# Reading a minibinder interface on a UspA domain

The target is a UspA domain-containing protein from Methanobacterium: MYEKILLPTDGSENAKRAAEQAFQIGSRSGAEILVLYVVETPRFSGIRSVNKAELKKELEQDVQRVFDEYSHMLTGIIDGGKCRKDVKLDLKFKEGSPADKILKTIDEENIDLVVMGTAGRHGVNRFLLGSVAENTMRSAPCPVLVIR

The starting design is a 79-residue minibinder: SIIEEVKKIVEEELGVKLNILPVEGEEAVKKAKEVEDPDIIIFNPGKDEDEKVARLLALILENDPEKAEKILKIIKKKN

The two are predicted to dock like this:
């Protein structure tokens, strides 16, 4: 059975739907879950150093808000369902190219399943495989579950 | 096959379009773009055994124990 699930996230609503599914799968199987928040380094062109520090602080707060939200989501799934009480949840933040960090994490953490969302368009009900999902599935050595 | 049987159960019960693609590399990207409006795609580049993928799909359905048991019975028949 799958033992360690990678859940890449950017905090979007699409990623949140994938998170719910990953947490259900992990809680039912006992697999470890690694949530990986990857942020591309933003361009600060034209921004003074004081403004850069404030933007970085806001980013760190956003990451923490997402991690708190996902932790509460898993707790709710455990309390409301047929969950294994020994589900391990790891939460990691990295800066850089999302697909590159995902692929390195798969190797370093011995991930055997990736669960991720799409880049779907708001207001148009279509499945759009975003560049992160495309690049991940192009090189991933394990199954990738992509959820709309 | 076990995957085809399980796929039908999942699609019927969840009301979703499910695609399982045993492809890798650029072919995976190409095949994914050819699928019309899926809800779920599973890329299986390492070609995990059908039983392992079917058990994953059973976990997705576990909120309906009767349907999850049906999948588990299909898996047992293959053994």
């Amino acid at each position: 059975m799958y033992e360690k699930i990678l859940l890449p996230t950017d905090g979007s609503e699409n990623a949140k739907r994938a998170a719910e599914q990953a947490f259900q799968i992990g809680s039912r199987s006992g697999a470890e879950i690694l949530v990986l928040y990857v942020v591309e380094t933003p361009r600060f062109s034209g921004i003074r150093s004081v403004n850069k520090a404030e933007l970085k602080k806001e980013l760190e707060q956003d990451v923490q808000r997402v991690f708190d939200e996902y932790s509460h989501m898993l707790t709710g799934i455990i309390d409301g369902g047929k969950c294994r009480k020994d589900v391990k949840l790891d939460l990691k933040f990295k800066e850089g190219s999302p697909a590159d960090k995902i692929l390195k994490t798969i190797d370093e953490e011995n991930i055997d399943l990736v669960v991720m969302g799409t880049a779907g368009r708001h207001g148009v009900n279509r499945f759009l495989l975003g560049s992160v999902a495309e690049n991940t599935m192009r090189s991933a050595p394990c199954p990738v579950l992509v959820i709309r | 096959s076990i995957i085809e049987e399980v796929k039908k159960i999942v699609e019927e019960e969840l009301g979703v379009k499910l695609n399982i693609l045993p492809v890798e590399g650029e072919e995976a990207v190409k095949k994914a773009k050819e699928v019309e409006d899926p809800d779920i795609i599973i890329f299986n580049p390492g070609k995990d055994e059908d039983e392992k993928v079917a058990r994953l799909l059973a976990l997705i359905l576990e909120n309906d124990p009767e349907k999850a048991e049906k999948i588990l019975k299909i898996i047992k028949k293959k053994n």

The site centers on the target's strand V144–I147, which pairs with the binder's strand 2. On one side, binder helix 2 lies against target E134, M137 and R138. On the other, helix 3 covers target M1, Y2, Q21, I25 and R28. All structures and binding changes here are a computational model's predictions, not observations.

Each step edits the running best, initially the starting design, and is judged against it.

## Helix 2 and the loops

Step 1 makes V29R and D37H. Binder V29 rests on target E134, M137 and R138, while D37 forms a salt bridge with target R148. The result is a much poorer predicted binder. The arginine sits near the like charge of R138, and the M137 and R148 contacts disappear, so repulsion and lost contacts may both contribute.

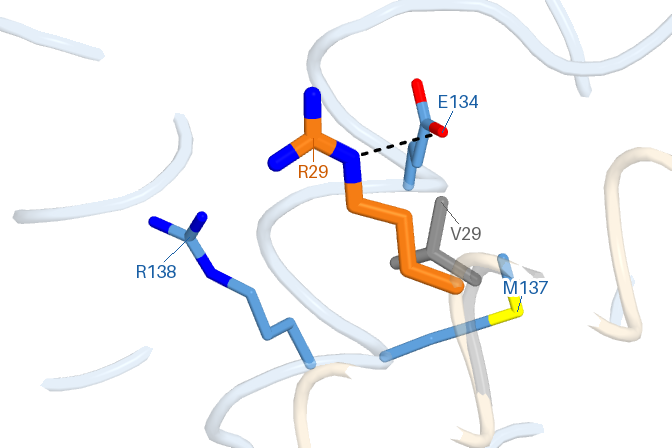
V29R beside target E134, M137 and R138, with the old side chain gray, the new one orange and target residues blue. Here and below, any dashes link polar atoms that lie close in one sampled model; the text goes by what most predictions agree on, which may be fewer bonds.

Step 2 combines V35A in helix 2 with K76E in helix 4, where neither original residue steadily touches the target. The pair is predicted to be harmful. Neither replacement makes steady contact either, and binder G25 loses its backbone hydrogen bond to target R138, for no evident reason.

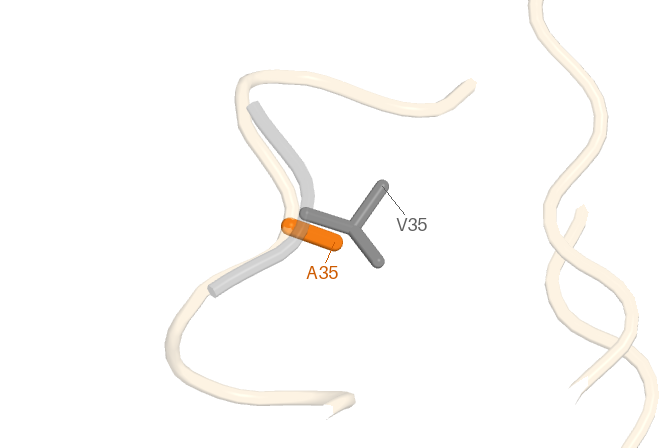
V35A, with no target residue close enough to draw.

Step 3 makes two loop edits, E49Q and N63D. Binder E49 has no steady partner, and N63 hydrogen-bonds to target R28. This design is a better predicted binder and becomes the running best. Q49 rests on target P143, D63 lies against target R28 and K82, and binder K52 gains a salt bridge to target D112. An acid plausibly suits those basic neighbors, though either edit could be responsible.

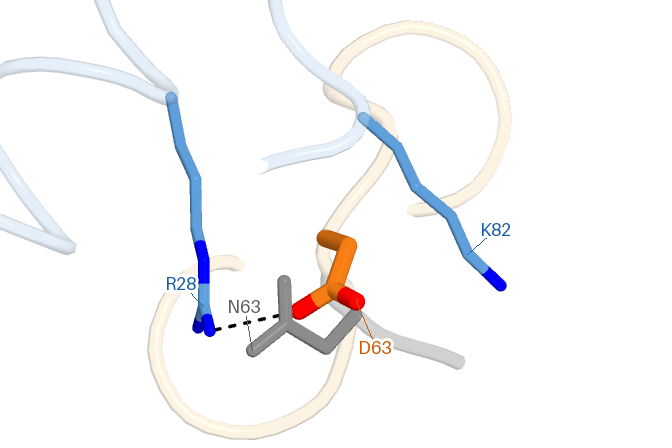
N63D near target R28 and K82, with the old binder laid onto the new pose.

Step 4 pairs V35A with P38A. Binder V35 has no steady contact, while P38 leans on target F127 and hydrogen-bonds through its backbone to R148. The edits are predicted to destabilize the complex greatly. Both alanines only graze R148, and binder D37 loses its salt bridge there. Smaller side chains may support this loop less well.

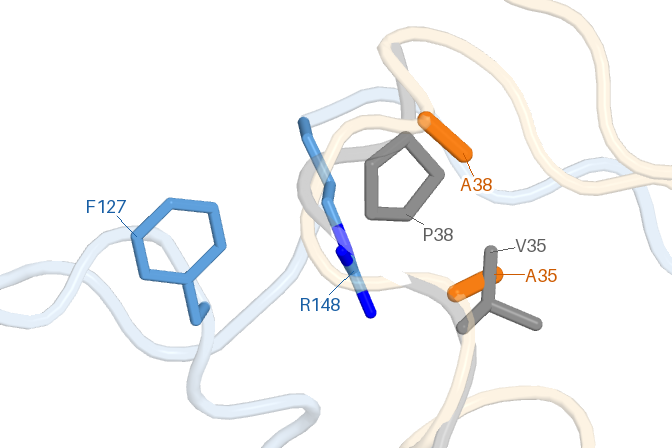
P38A and V35A with target F127 and R148.

## Strand 2 and its approaches

Step 5 makes F43I in strand 2 and I60F in helix 3. Binder F43 contacts target M137 and V144; I60 contacts L145 and hydrogen-bonds through its backbone to R28. Together the edits are predicted to be harmless but no help, and are not kept. I43 retains M137 and the backbone bond to V144, while F60 only brushes Q21 and R28. Opposing effects could be cancelling.

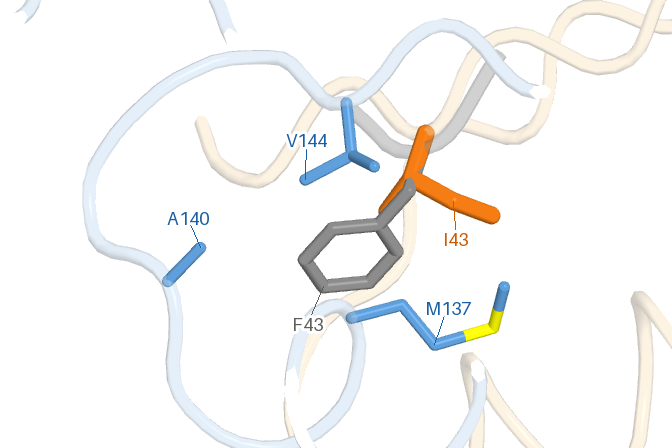
F43I with target M137, A140 and V144.

Step 6 introduces K33D and P38D. Binder K33 forms a salt bridge with target E134, and P38 touches F127 and R148. A far poorer predicted binder results. Neither aspartate holds a contact, and binder D39 loses its backbone bond to R148. Position 33 now offers an acid to an acid, a likely part of the cost.

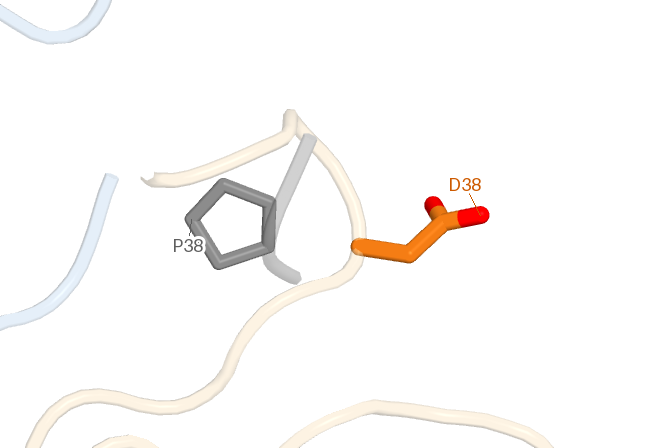
P38D, with the old binder laid onto the new pose and no target residue close enough to draw.

Step 7 combines P38S with F43I, replacing the proline against target F127 and R148 and the phenylalanine against M137 and V144. The pair is predicted to stabilize the complex and becomes the running best. S38 only skims R148, I43 keeps M137 and the strand pairing, and binder A28 now reaches M137. Isoleucine favors strands and may let helix 2 settle closer, but neither edit is tested alone.

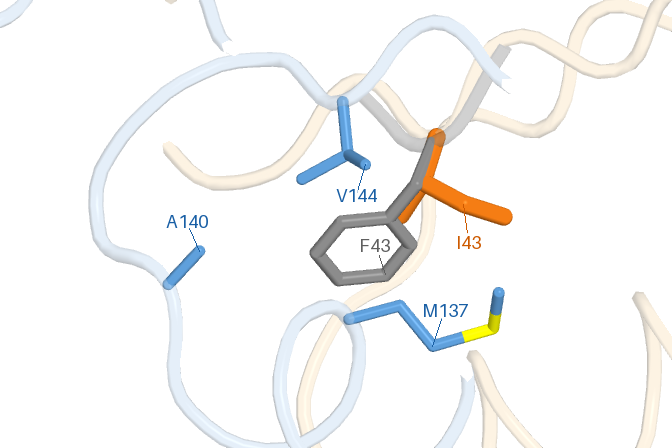
F43I beside target M137, A140 and V144.

Step 8 makes D39N and R55I. Binder D39 bonds backbone to backbone with target R148, and R55 in helix 3 lies on target M1. The combination is predicted to be very harmful. N39 keeps the bond and I55 adds target Y2, so the contacts explain little. Losing negative charge near R148 may matter.

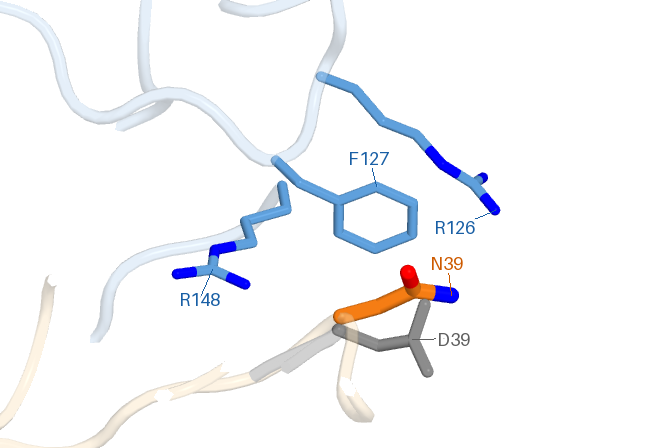
D39N with target R126, F127 and R148.

Step 9 tries E26D and S38A. Binder E26 both lies against target R138 and pairs with its charge; S38 just reaches R148. The design is a poorer predicted binder. D26 keeps the salt bridge without the packing, and A38 still grazes R148. Glutamate's extra length or serine's hydroxyl may be missed.

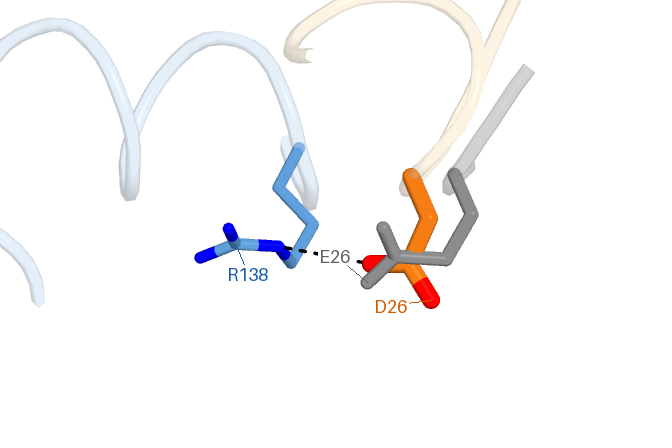
E26D with target R138.

Step 10 makes G25V and D39Y, at binder residues whose backbones bond to target R138 and R148, respectively. These edits are predicted to destabilize the complex severely. V25 trades its hydrogen bond for side-chain contact, Y39 keeps its bond, and binder A28 and A32 leave target M137. A side chain at 25 may displace helix 2, and position 39 again loses its charge.

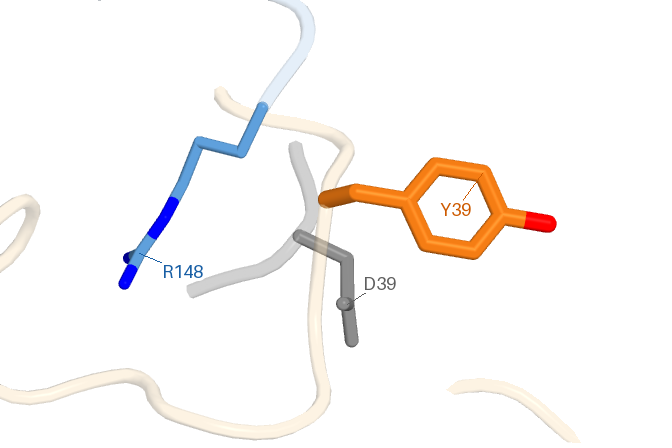
D39Y with target R148.

## Helix 3 and the preceding loop

Step 11 pairs D48E with L56I. Binder D48 touches target P143, and L56 nestles among Y2, I25 and L113. The result is a much poorer predicted binder. E48 has no steady partner, and I56 retains only L113. Branching closer to the backbone, isoleucine probably fills this hydrophobic patch less well.

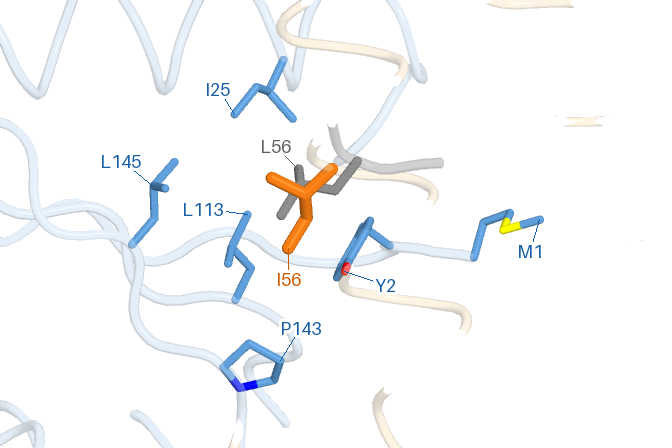
L56I with target M1, Y2, I25, L113, P143 and L145.

Step 12 combines D48E with I60L. Binder D48 rests on target P143, while I60 contacts Q21 and I25 and bonds through its backbone to R28. The pair is predicted to be harmful. E48 again loses contact, and L60 only brushes Q21 and R28, suggesting that shape matters as well as hydrophobicity.

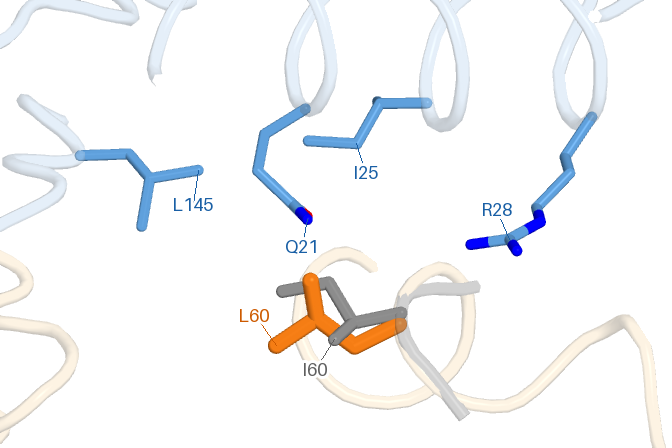
I60L with target Q21, I25, R28 and L145.

## Along the target's E134–R148 stretch

Step 13 makes the loop edits E36Y and S38D. Binder E36 hydrogen-bonds through its backbone to target R148, which S38 grazes. The predicted harm is large. Y36 loses the bond and D38 has no steady contact. As in step 6, aspartate at 38 may crowd an already acidic loop.

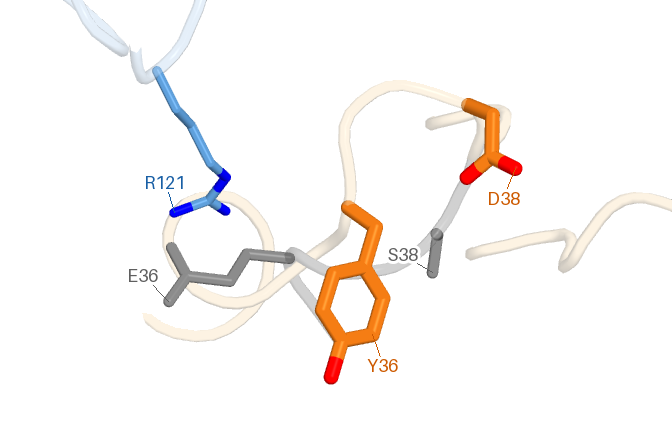
E36Y and S38D with target R121, the old binder laid onto the new pose.

Step 14 tries E26G and D37T. Binder E26 holds its salt bridge to target R138, while D37 by now only skims R148. The edits are predicted to destabilize the complex. G26 loses the bridge, and T37 lightly touches F127 and R148. Glycine also tends to loosen helices, which could add to the cost.

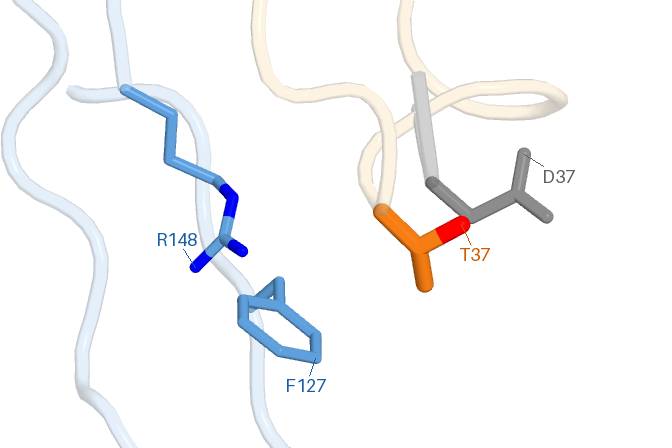
D37T with target F127 and R148.

Step 15 introduces G25H and I42W. Binder G25 bonds to the backbone of target R138, and I42 sits on L145. This is a far poorer predicted binder. The model cannot place it reliably, so its contacts are unknown; either bulky ring might obstruct the fit.

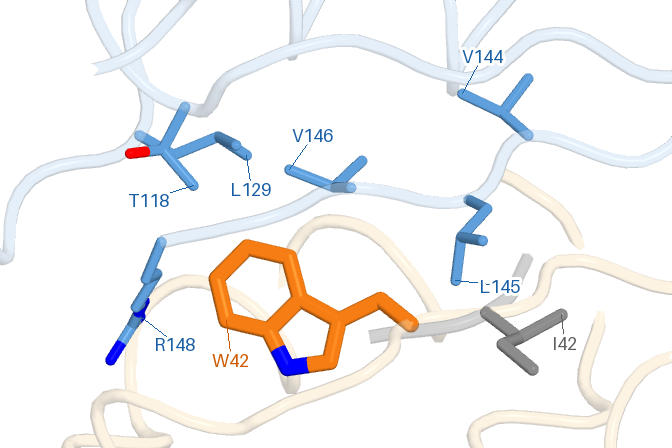
I42W with target T118, L129, V144, L145, V146 and R148.

Step 16 makes K33Q and R55Q, replacing the binder lysine paired with target E134 and the arginine lying on M1. The pair is predicted to be harmful. Q33 offers a hydrogen bond in place of the salt bridge, and Q55 hardly reaches M1. Shorter, neutral side chains seem to be weaker substitutes.

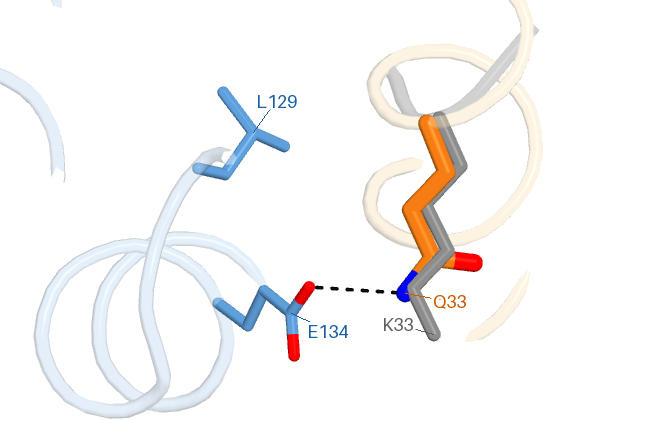
K33Q with target L129 and E134.

Step 17 combines A32S with P45N. Binder A32 touches target M137, and P45 covers C142 and P143. A poorer predicted binder emerges. S32 keeps M137, while N45 exchanges its packing for a hydrogen bond to the backbone of target A140. Polar groups probably suit these nonpolar surfaces less well.

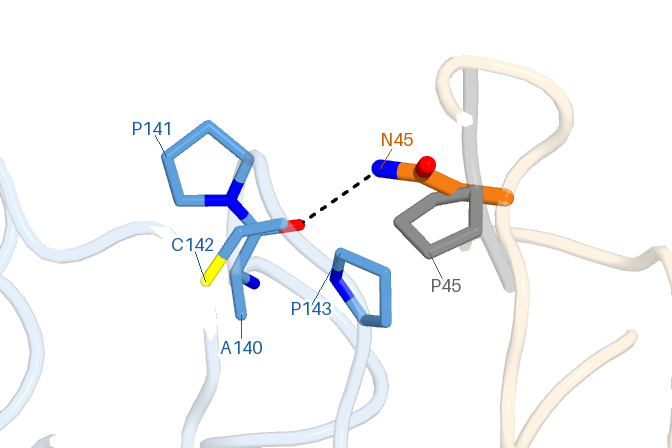
P45N with target A140, P141, C142 and P143.

Step 18 makes G25Y and R55L. Binder G25 has its backbone bond to target R138, and R55 rests on M1. The edits are predicted to destabilize the complex greatly. Y25 contacts and hydrogen-bonds to E134 and R138, and L55 adds Y2, but binder E26 loses its salt bridge to R138. The new contacts may come at the expense of helix 2's seating.

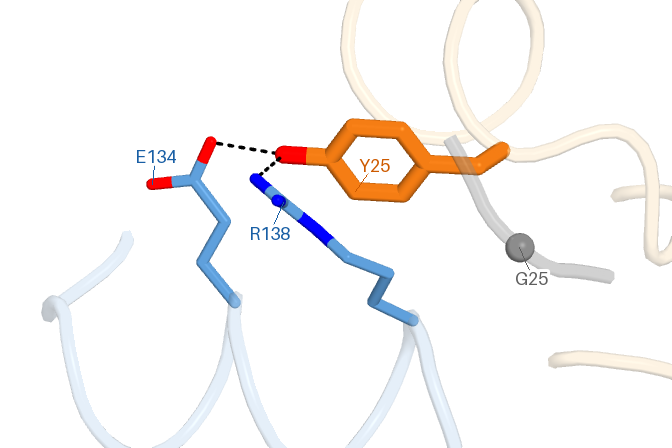
G25Y with target E134 and R138.

Step 19 pairs I42L with D48E, at binder residues touching target L145 and P143, respectively. The pair is predicted to be harmless, with no gain, and is not kept. L42 holds L145, while E48 loses P143. That apparent tolerance points to L56I and I60L as the likelier causes of the losses in steps 11 and 12.

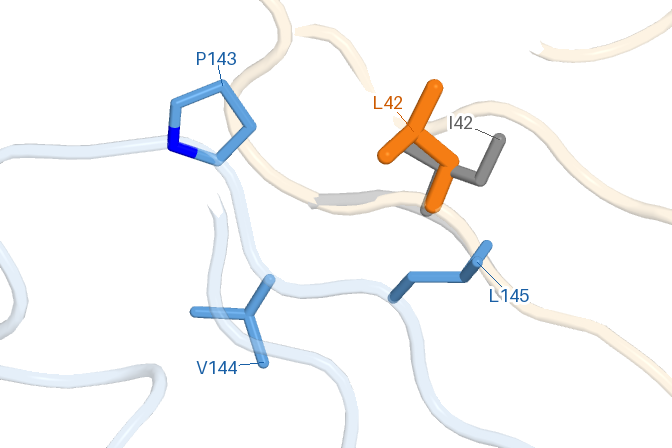
I42L with target P143, V144 and L145.

## The assembled interface

The overall best comes from step 7. It carries P38S, F43I, E49Q and N63D, and is a far better predicted binder than the start: SIIEEVKKIVEEELGVKLNILPVEGEEAVKKAKEVEDSDIIIINPGKDQDEKVARLLALILEDDPEKAEKILKIIKKKN

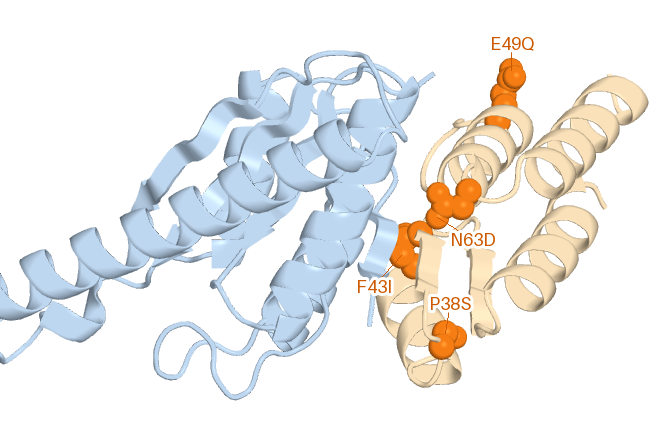
The final complex, with the target pale blue, the binder pale orange and side chains that differ from the start as orange spheres.

Because the edits came in pairs, individual preferences remain inferences. The predictions favor a binder strand whose positions 41 and 43 pair with target V146 and V144, with isoleucine or leucine at 42 and isoleucine at 43. They favor nonpolar binder V29, A32 and P45 along the target's E134–P143 surface, and L56 and I60 on the patch around target I25.

Around this core, they favor complementary charges: binder E26 for target R138, K33 for E134, and D63 for R28, a salt bridge in the final model. They also favor keeping binder G25, D39 and R55, with serine at 38.

The things to avoid, by these predictions, are a side chain at binder position 25, arginine at 29, aspartate at 33 or 38, and reshaping L56, even into another hydrophobic residue.